The starting design is a 66-residue minibinder modelled against a DUF523 domain-containing protein from Bacillota.

Target: MILVSACLLGDNCKYNGGNNYTKEIARLKRDIVLPVCPEELGGLLTPRLPAQFDRADGEALLDGRCKVWDAKGNDVTQNFLSGAAKALAMAQRRGVHTAILKERSPSCGVSSVYITERGTAPVVGMGVTAALLKKNGIKVLSDEKLHQWLPLIERDL

Starting design: QHHHYSYYDDEEEDIAIMIQVLIQILKNAAKKADKDGDDESSERFRRAIRQLLIALLIILLRSRSQ

Computed backbone of the complex, before any changes:
């Protein structure tokens, strides 16, 4: 079973109510896919205000070294931590070993995220859910690298 | 791994695991705050841990009763 950022499957769970439908990922058989939106799991609505780290990334958030703020200045750190923890709980209970995650998301970013200090340019770092899953032995794959990992997953199916 | 879907409340089981994960996250953050000498953050994290332990106990007691 593979955990997948739900927006990549066409779920309208982006902050603005849209999705990030990705045809090659959406073709995966639904009986092996566990769709999650960590921000909704953590109690955030759709639509909702966009949010980002004030500094650093999701690894720092797990250490209590930074926070996540929405566009109106509300502290949504607890929502993001709860969503990550619930995603991990679901993954562990269902025997998930691999996750396909939406790059640059504050929850799901695999190699890059946005921080308030740097404005509109992404920085190297992980989303909080990606970081928690990786720390717990789940292989995390970026949606932007699908041509590198997709053939390997399909071979193992 | 193929598991039959339980007739018990799977969402309550996921919540119990989620609480345990949150407790571990907060324990690690409290240890970091202790090393940094940040007593306010350490106490805040430890207070949150106590609240989560109470919530976990309530869930576990309900799962033992029918």
């Amino acid at each position: 079973m593979i955990l997948v950022s739900a927006c990549l499957l066409g779920d309208n769970c982006k902050y603005n109510g849209g999705n990030n439908y990705t045809k090659e990922i959406a073709r995966l058989k639904r009986d092996i896919v566990l769709p999650v939106c960590p921000e909704e799991l953590g109690g955030l609505l759709t639509p909702r205000l966009p949010a980002q780290f004030d500094r650093a990334d999701g690894e720092a958030l797990l250490d209590g070294r930074c926070k996540v703020w929405d566009a109106k200045g509300n502290d949504v750190t607890q929502n993001f931590l709860s969503g990550a923890a619930k995603a991990l709980a679901m993954a562990q209970r269902r025997g998930v070993h691999t996750a396909i995650l939406k790059e640059r998301s504050p929850s799901c970013g695999v190699s890059s995220v946005y921080i308030t200090e740097r404005g509109t340019a992404p920085v190297v770092g992980m989303g909080v859910t990606a970081a928690l899953l990786k720390k717990n032995g789940i292989k995390v794959l970026s949606d932007e690298k699908l041509h590198q990992w997709l053939p390997l997953i399909e071979r193992d199916l | 791994q193929h598991h039959h879907y339980s007739y018990y409340d799977d969402e309550e089981e996921d919540i119990a695991i989620m609480i345990q994960v949150l407790i571990q996250i907060l324990k690690n953050a409290a240890k970091k705050a202790d090393k940094d000498g940040d007593d306010e953050s350490s106490e805040r994290f430890r207070r949150a841990i106590r609240q989560l332990l109470i919530a976990l106990l309530i869930i576990l007691l309900r799962s033992r009763s029918q």

The binder lays its first helix along a helix of the target. At one end, its acidic Asp10, Glu13 and Asp14 gather around target Arg93, with Asp14 also reaching Arg94. In the middle, binder Ile17, Met18, Val21 and Leu22 cover the target surface around Ala85 and Ala89. Further along, binder Ile25 meets target Leu62 and Leu132, and binder Lys32 lies near the similarly charged target Arg65.

All structures and changes in binding described here come from computation, and none has been observed experimentally. Each mutant is made from, and compared with, the best design so far, called the parent.

Ala48→Met scores above the starting design and becomes the parent. Alanine, in the binder's second helix, has no lasting contact, whereas the longer, flexible methionine reaches target Gln78. Elsewhere, binder Asp9 and Glu13 form salt bridges to target Arg93, Asp10 gives up its own, and Lys32 no longer crowds target Arg65. The predicted gain may reflect these adjustments as well as the added packing.

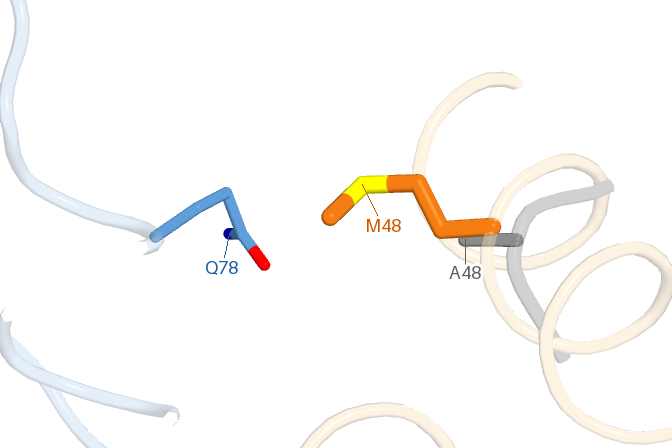
Ala48→Met beside target Gln78, with the old side chain gray, the new one orange and target residues blue. These views use one predicted model apiece and draw its polar contacts as dashes; the text goes by what most predictions agree on, which may be fewer bonds.

Tyr7→Asn is a large predicted loss and is discarded. The tyrosine, in the binder's N-terminal loop, rests against target Pro35, and with asparagine the binder can no longer be placed reliably. Aromatic rings stack well on proline, and a small polar amide probably cannot replace that surface.

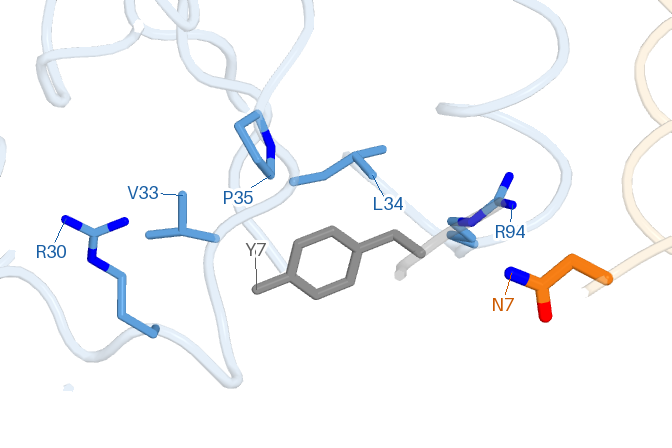
Tyr7→Asn laid onto the parent's pose, with target Arg30, Val33, Leu34, Pro35 and Arg94.

Leu22→Phe with Phe45→Val ranks far worse, so the parent stays. Binder Leu22 fits against target Leu81, Ser82 and Ala85, while Phe45, in the second helix, only grazes target Gly64. The mutant has no dependable binding geometry. A rigid ring may be too bulky at 22, or the smaller valine may weaken the packing between the binder's helices; the pair does not separate these possibilities.

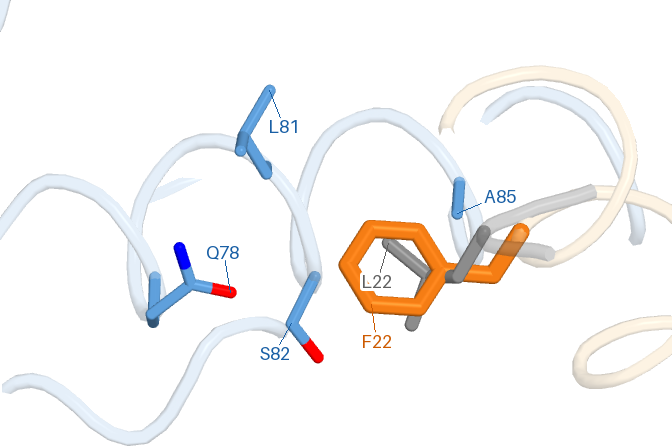
Leu22→Phe with target Gln78, Leu81, Ser82 and Ala85.

Asp39→Lys is computed to be favorable and is carried forward alongside Met48. Neither side chain makes a persistent contact with the target, so the interface does not explain the result. Reversing a charge among the acidic residues at the start of the binder's second helix could act indirectly.

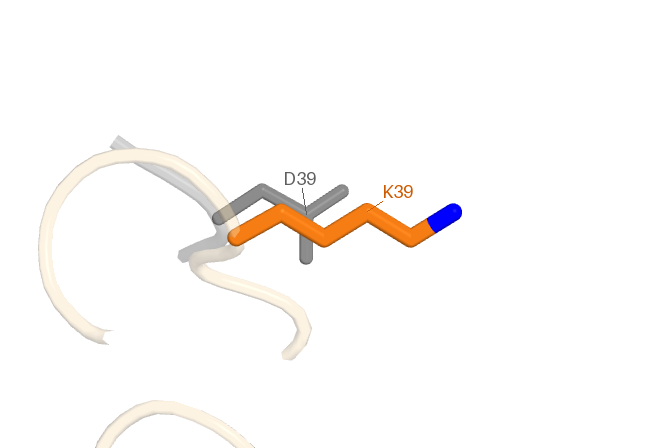
Asp39→Lys, with no target residue close enough to be drawn.

Ile17→Tyr scores far below the parent and is dropped. Isoleucine sits against target Ala89 and Arg93, where the nonpolar stretch meets the charged end of the site. With tyrosine, the placement of the binder becomes uncertain, which suggests that a long aromatic side chain does not fit between the closely apposed helices.

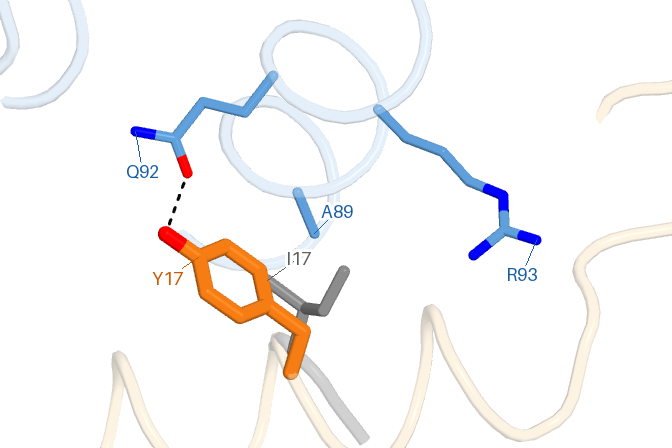
Ile17→Tyr with target Ala89, Gln92 and Arg93.

Met48→Phe is markedly inferior by the score, and methionine is retained. Both side chains lie against target Gln78, so the contacts alone do not account for the difference. Since methionine ranks above both alanine and phenylalanine, the position may call for reach combined with flexibility.

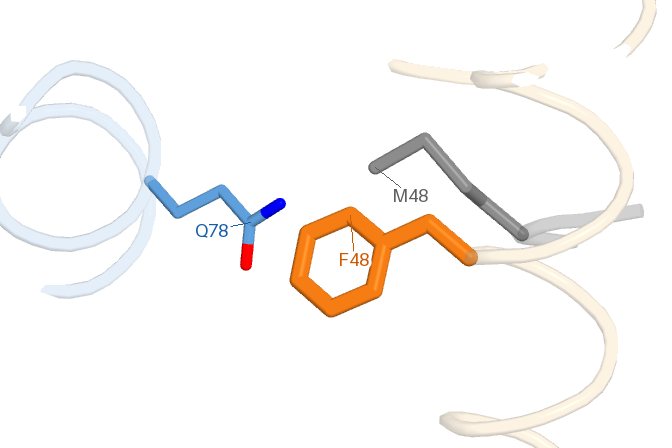
Met48→Phe with target Gln78.

His4→Tyr together with Asp14→Glu gives a large predicted loss, and neither is kept. Binder His4 has no regular partner on the target, but Asp14 touches target Met90 and pairs with Arg93 and Arg94. The mutant finds no well-defined position. Glutamate preserves the charge while extending it by a methylene, which could upset this arrangement, although an effect of Tyr4 cannot be excluded.

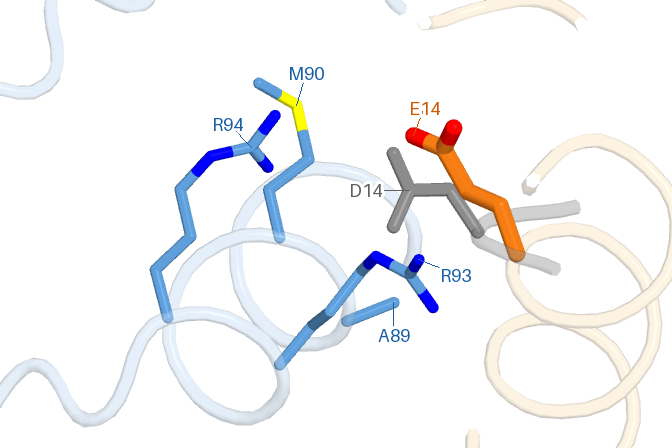
Asp14→Glu with target Ala89, Met90, Arg93 and Arg94.

Asp10→Glu ranks far worse and is set aside. In the parent, this loop residue makes a backbone hydrogen bond to target Arg93; in the mutant, the whole binding arrangement is in doubt. Charge is unchanged, so shape is the likelier cause. Aspartate often stabilizes the turn leading into a helix, and glutamate may hold that backbone less well.

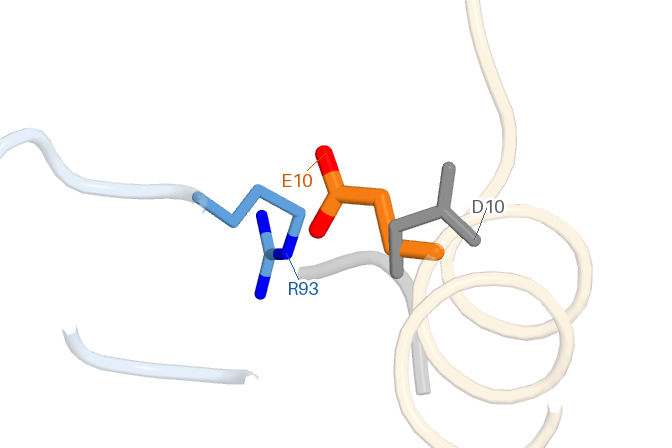
Asp10→Glu with target Arg93.

Ala29→Ile is superior by the score and joins the parent. Alanine touches target Asp63, while isoleucine settles against Leu62 and Gly64 in the same region. Binder Ile25 also gains target Leu81, though Lys32 loses its packing and salt bridge with target Asp63. The larger nonpolar side chain plausibly extends the hydrophobic face of the first helix enough to outweigh the lost ion pair.

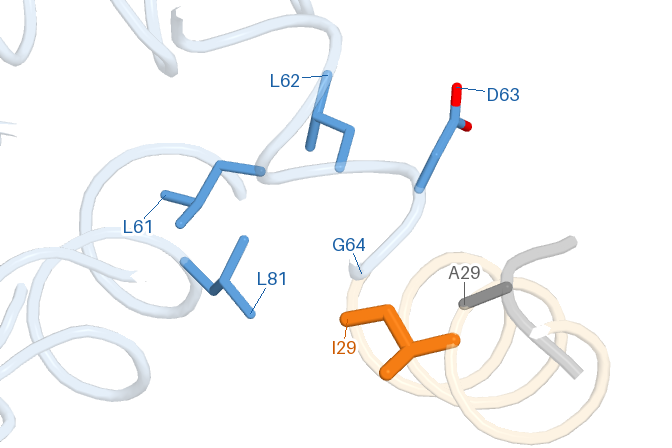
Ala29→Ile with target Leu61, Leu62, Asp63, Gly64 and Leu81.

Met18→Leu with Val21→Gly is computed to be strongly unfavorable, leaving the parent unchanged. Binder Met18 covers target Ala85 and Lys86, and Val21 covers Ala85 and Leu88. The mutant cannot be positioned with any certainty. Glycine is the more natural suspect, because it removes a central side chain and destabilizes helices, but the branched Leu18 may contribute.

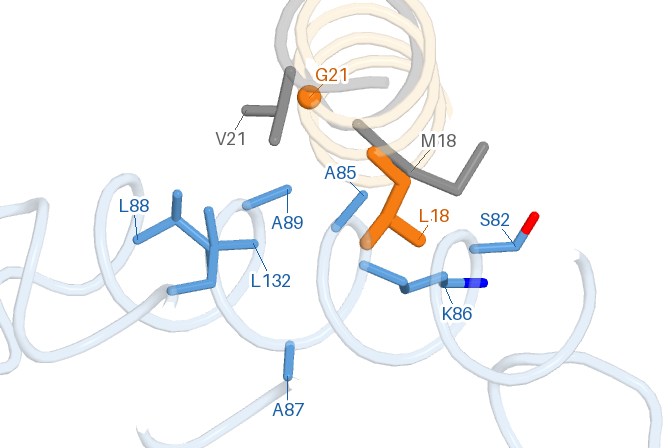
Met18→Leu and Val21→Gly laid onto the parent's pose, with target Ser82, Ala85, Lys86, Ala87, Leu88, Ala89 and Leu132.

Asp14→Phe plus Ile29→Val scores far below the parent, and both are rejected. No trustworthy complex emerges. Phenylalanine cannot supply the salt bridges that Asp14 makes to target Arg93 and Arg94, and valine shortens the side chain lying on target Leu62 and Gly64. Losing the acid seems the harsher change, but both ends of the interface are altered at once.

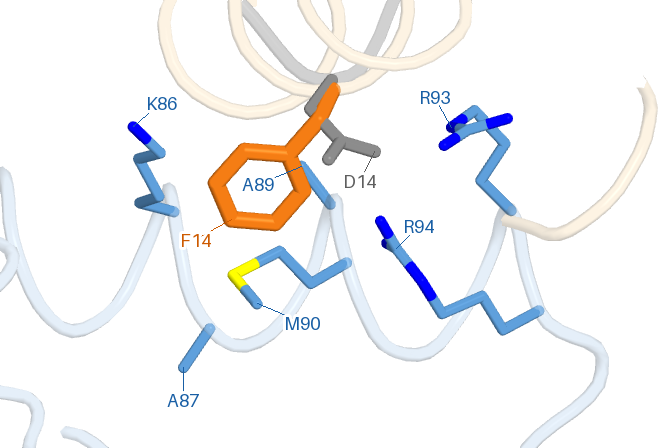
Asp14→Phe laid onto the parent's pose, with target Lys86, Ala87, Ala89, Met90, Arg93 and Arg94.

Val21→Ile with Leu26→Tyr is a predicted gain, and the double mutant becomes the parent. Isoleucine keeps valine's contacts with target Ala85 and Leu88 and adds Ala89. Leu26 only brushes target Gln78, and tyrosine remains peripheral, lightly touching Gln78, Leu81 and Ser82. Meanwhile, binder Asn28 forms hydrogen bonds to target Asp63 and the backbone of Leu62, Lys32 returns to Asp63, and Ile25 loses Leu81. Fuller packing over the small target alanines is a reasonable explanation, though neither mutation can be credited alone.

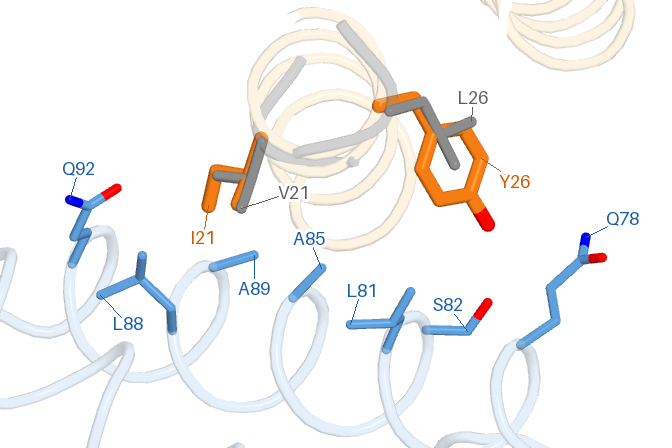
Val21→Ile and Leu26→Tyr with target Gln78, Leu81, Ser82, Ala85, Leu88, Ala89 and Gln92.

Ile17→Val ranks about level with the parent, which keeps its isoleucine. Valine preserves the contacts with target Ala89 and Arg93 despite being a carbon smaller. Taken with the tyrosine mutant, this suggests that position 17 accepts a compact branched side chain much more readily than a large ring.

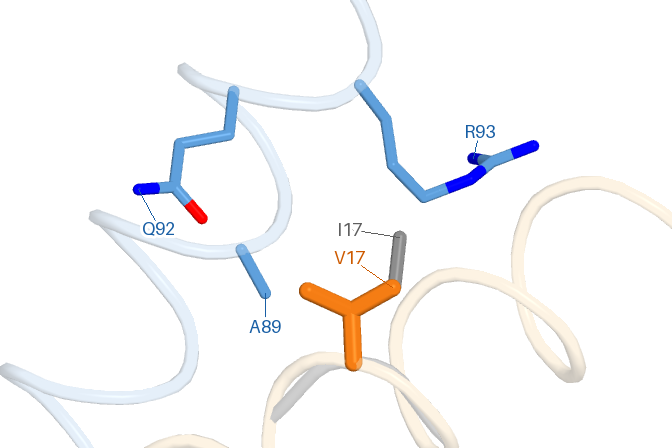
Ile17→Val with target Ala89, Gln92 and Arg93.

Asp14→His combined with Leu22→Tyr is far inferior by the score and is not adopted. The binder shifts on the target. His14 lies against target Ala85 and Lys86, without aspartate's Met90 contact or its salt bridges to Arg93 and Arg94. Tyr22 hydrogen-bonds to target Gln78 in place of leucine's packing on Leu81, Ser82 and Ala85. Binder Ile17 moves from target Arg93 to Ala85, Met18 loses Lys86, Ile21 loses Ala85, and Tyr5 picks up target Ala6 and Pro35. The new contacts apparently fail to compensate for the displaced helix, which either mutation could cause.

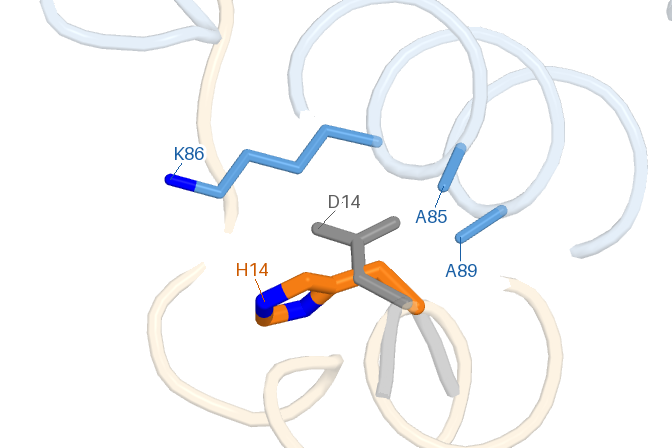
Asp14→His, with the parent laid onto the new pose and target Ala85, Lys86 and Ala89 drawn.

Lys32→Pro brings a large predicted loss and is discarded. In the parent, the lysine leans on target Asp63 and forms a salt bridge with it; the proline mutant has no reliable placement. The Ile29 mutant ranks better even while losing that bridge, so the likelier problem is proline itself, which lacks the backbone NH needed to continue the first helix.

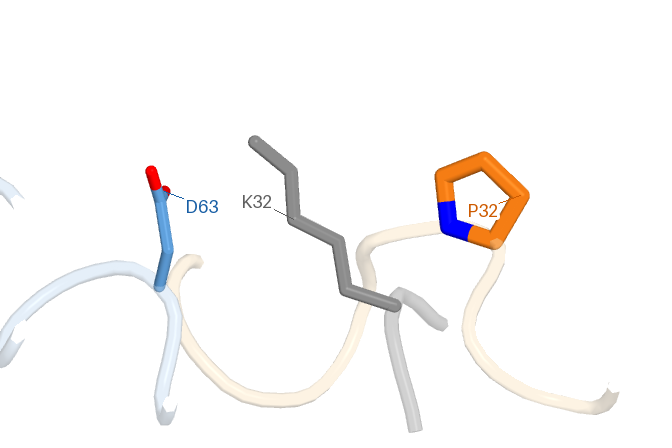
Lys32→Pro laid onto the parent's pose, with target Asp63.

Glu13→Arg with Met18→Ala scores about the same as the parent and is not carried forward. Arg13 still lies along target Arg93, but a salt bridge is replaced by neighboring positive charges. Ala18 retains target Lys86 and loses Ala85. Both changes look costly, so the contacts do not explain the neutral outcome. These positions appear fairly tolerant, which adds to the suspicion that Gly21 drives the loss in the earlier Leu18/Gly21 mutant.

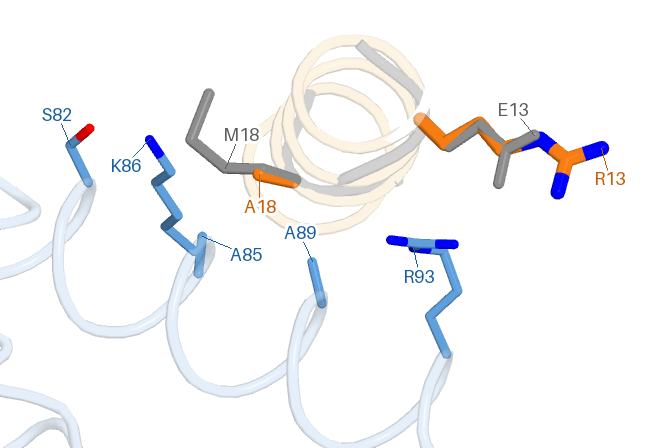
Met18→Ala and Glu13→Arg with target Ser82, Ala85, Lys86, Ala89 and Arg93.

Tyr5→Leu is computed to be roughly neutral, and the parent stands. Tyrosine, in the binder's N-terminal loop, touches target Leu41, whereas leucine has no stable partner. That contact seems to contribute little, in contrast to the sensitivity seen earlier at nearby Tyr7.

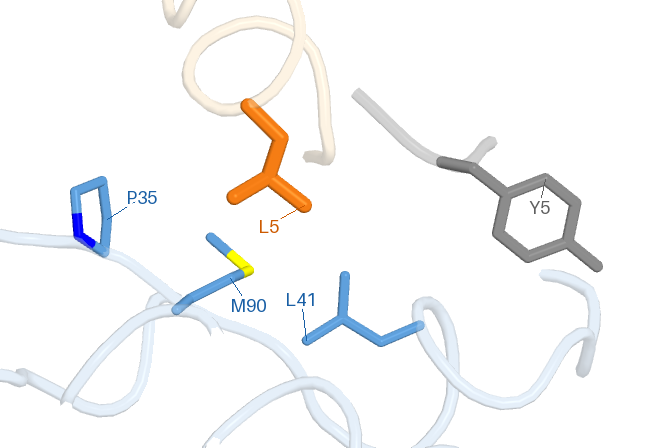
Tyr5→Leu, with the parent laid onto the new pose and target Pro35, Leu41 and Met90 drawn.

The best design overall carries Val21→Ile, Leu26→Tyr, Ala29→Ile, Asp39→Lys and Ala48→Met. It ranks far better than the start, and its interface is predicted with confidence.

Final design: QHHHYSYYDDEEEDIAIMIQILIQIYKNIAKKADKDGDKESSERFRRMIRQLLIALLIILLRSRSQ

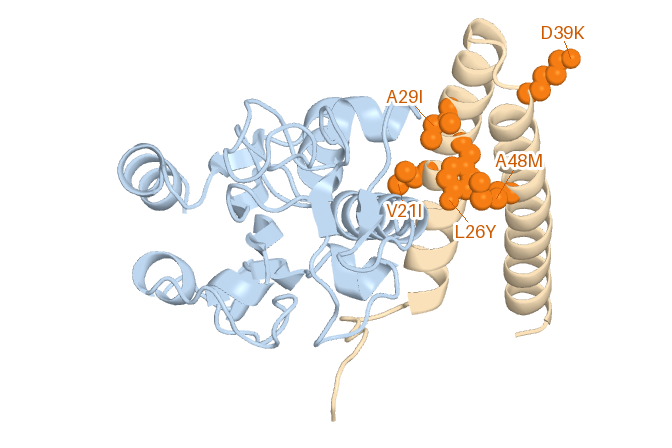
The whole final complex, with the target pale blue, the binder pale orange and side chains that differ from the start as orange spheres.

The predictions favor a binder that presents an unbroken helix with an aliphatic face and an acidic end. Binder Ile17, Ile21 and Leu22 cover the target helix from Leu81 to Ala89, and Ile25 and Ile29 continue that face onto target Leu62 and its surroundings. Valine also serves at 17, while isoleucine is preferred to alanine at 29. Beyond the nonpolar face, binder Asn28 and Lys32 provide polar partners for target Asp63.

At the other end, target Arg93 and Arg94 are met by binder Asp9, Asp10, Glu13 and Asp14. Aspartate is favored over glutamate at 10, and every mutant replacing Asp14 ranks far worse, although each carries a second mutation. Positions 5, 13 and 18 look more forgiving. Tyr7 and Met48 are worth keeping, even though neither is among the steady contacts of the final model, and the predicted benefit of Lys39 remains unexplained.

The predictions argue against tyrosine at 17, phenylalanine at 48, asparagine at 7 and proline at 32. On the weaker evidence of double mutants, they also disfavor aromatic rings at 22 and glycine at 21.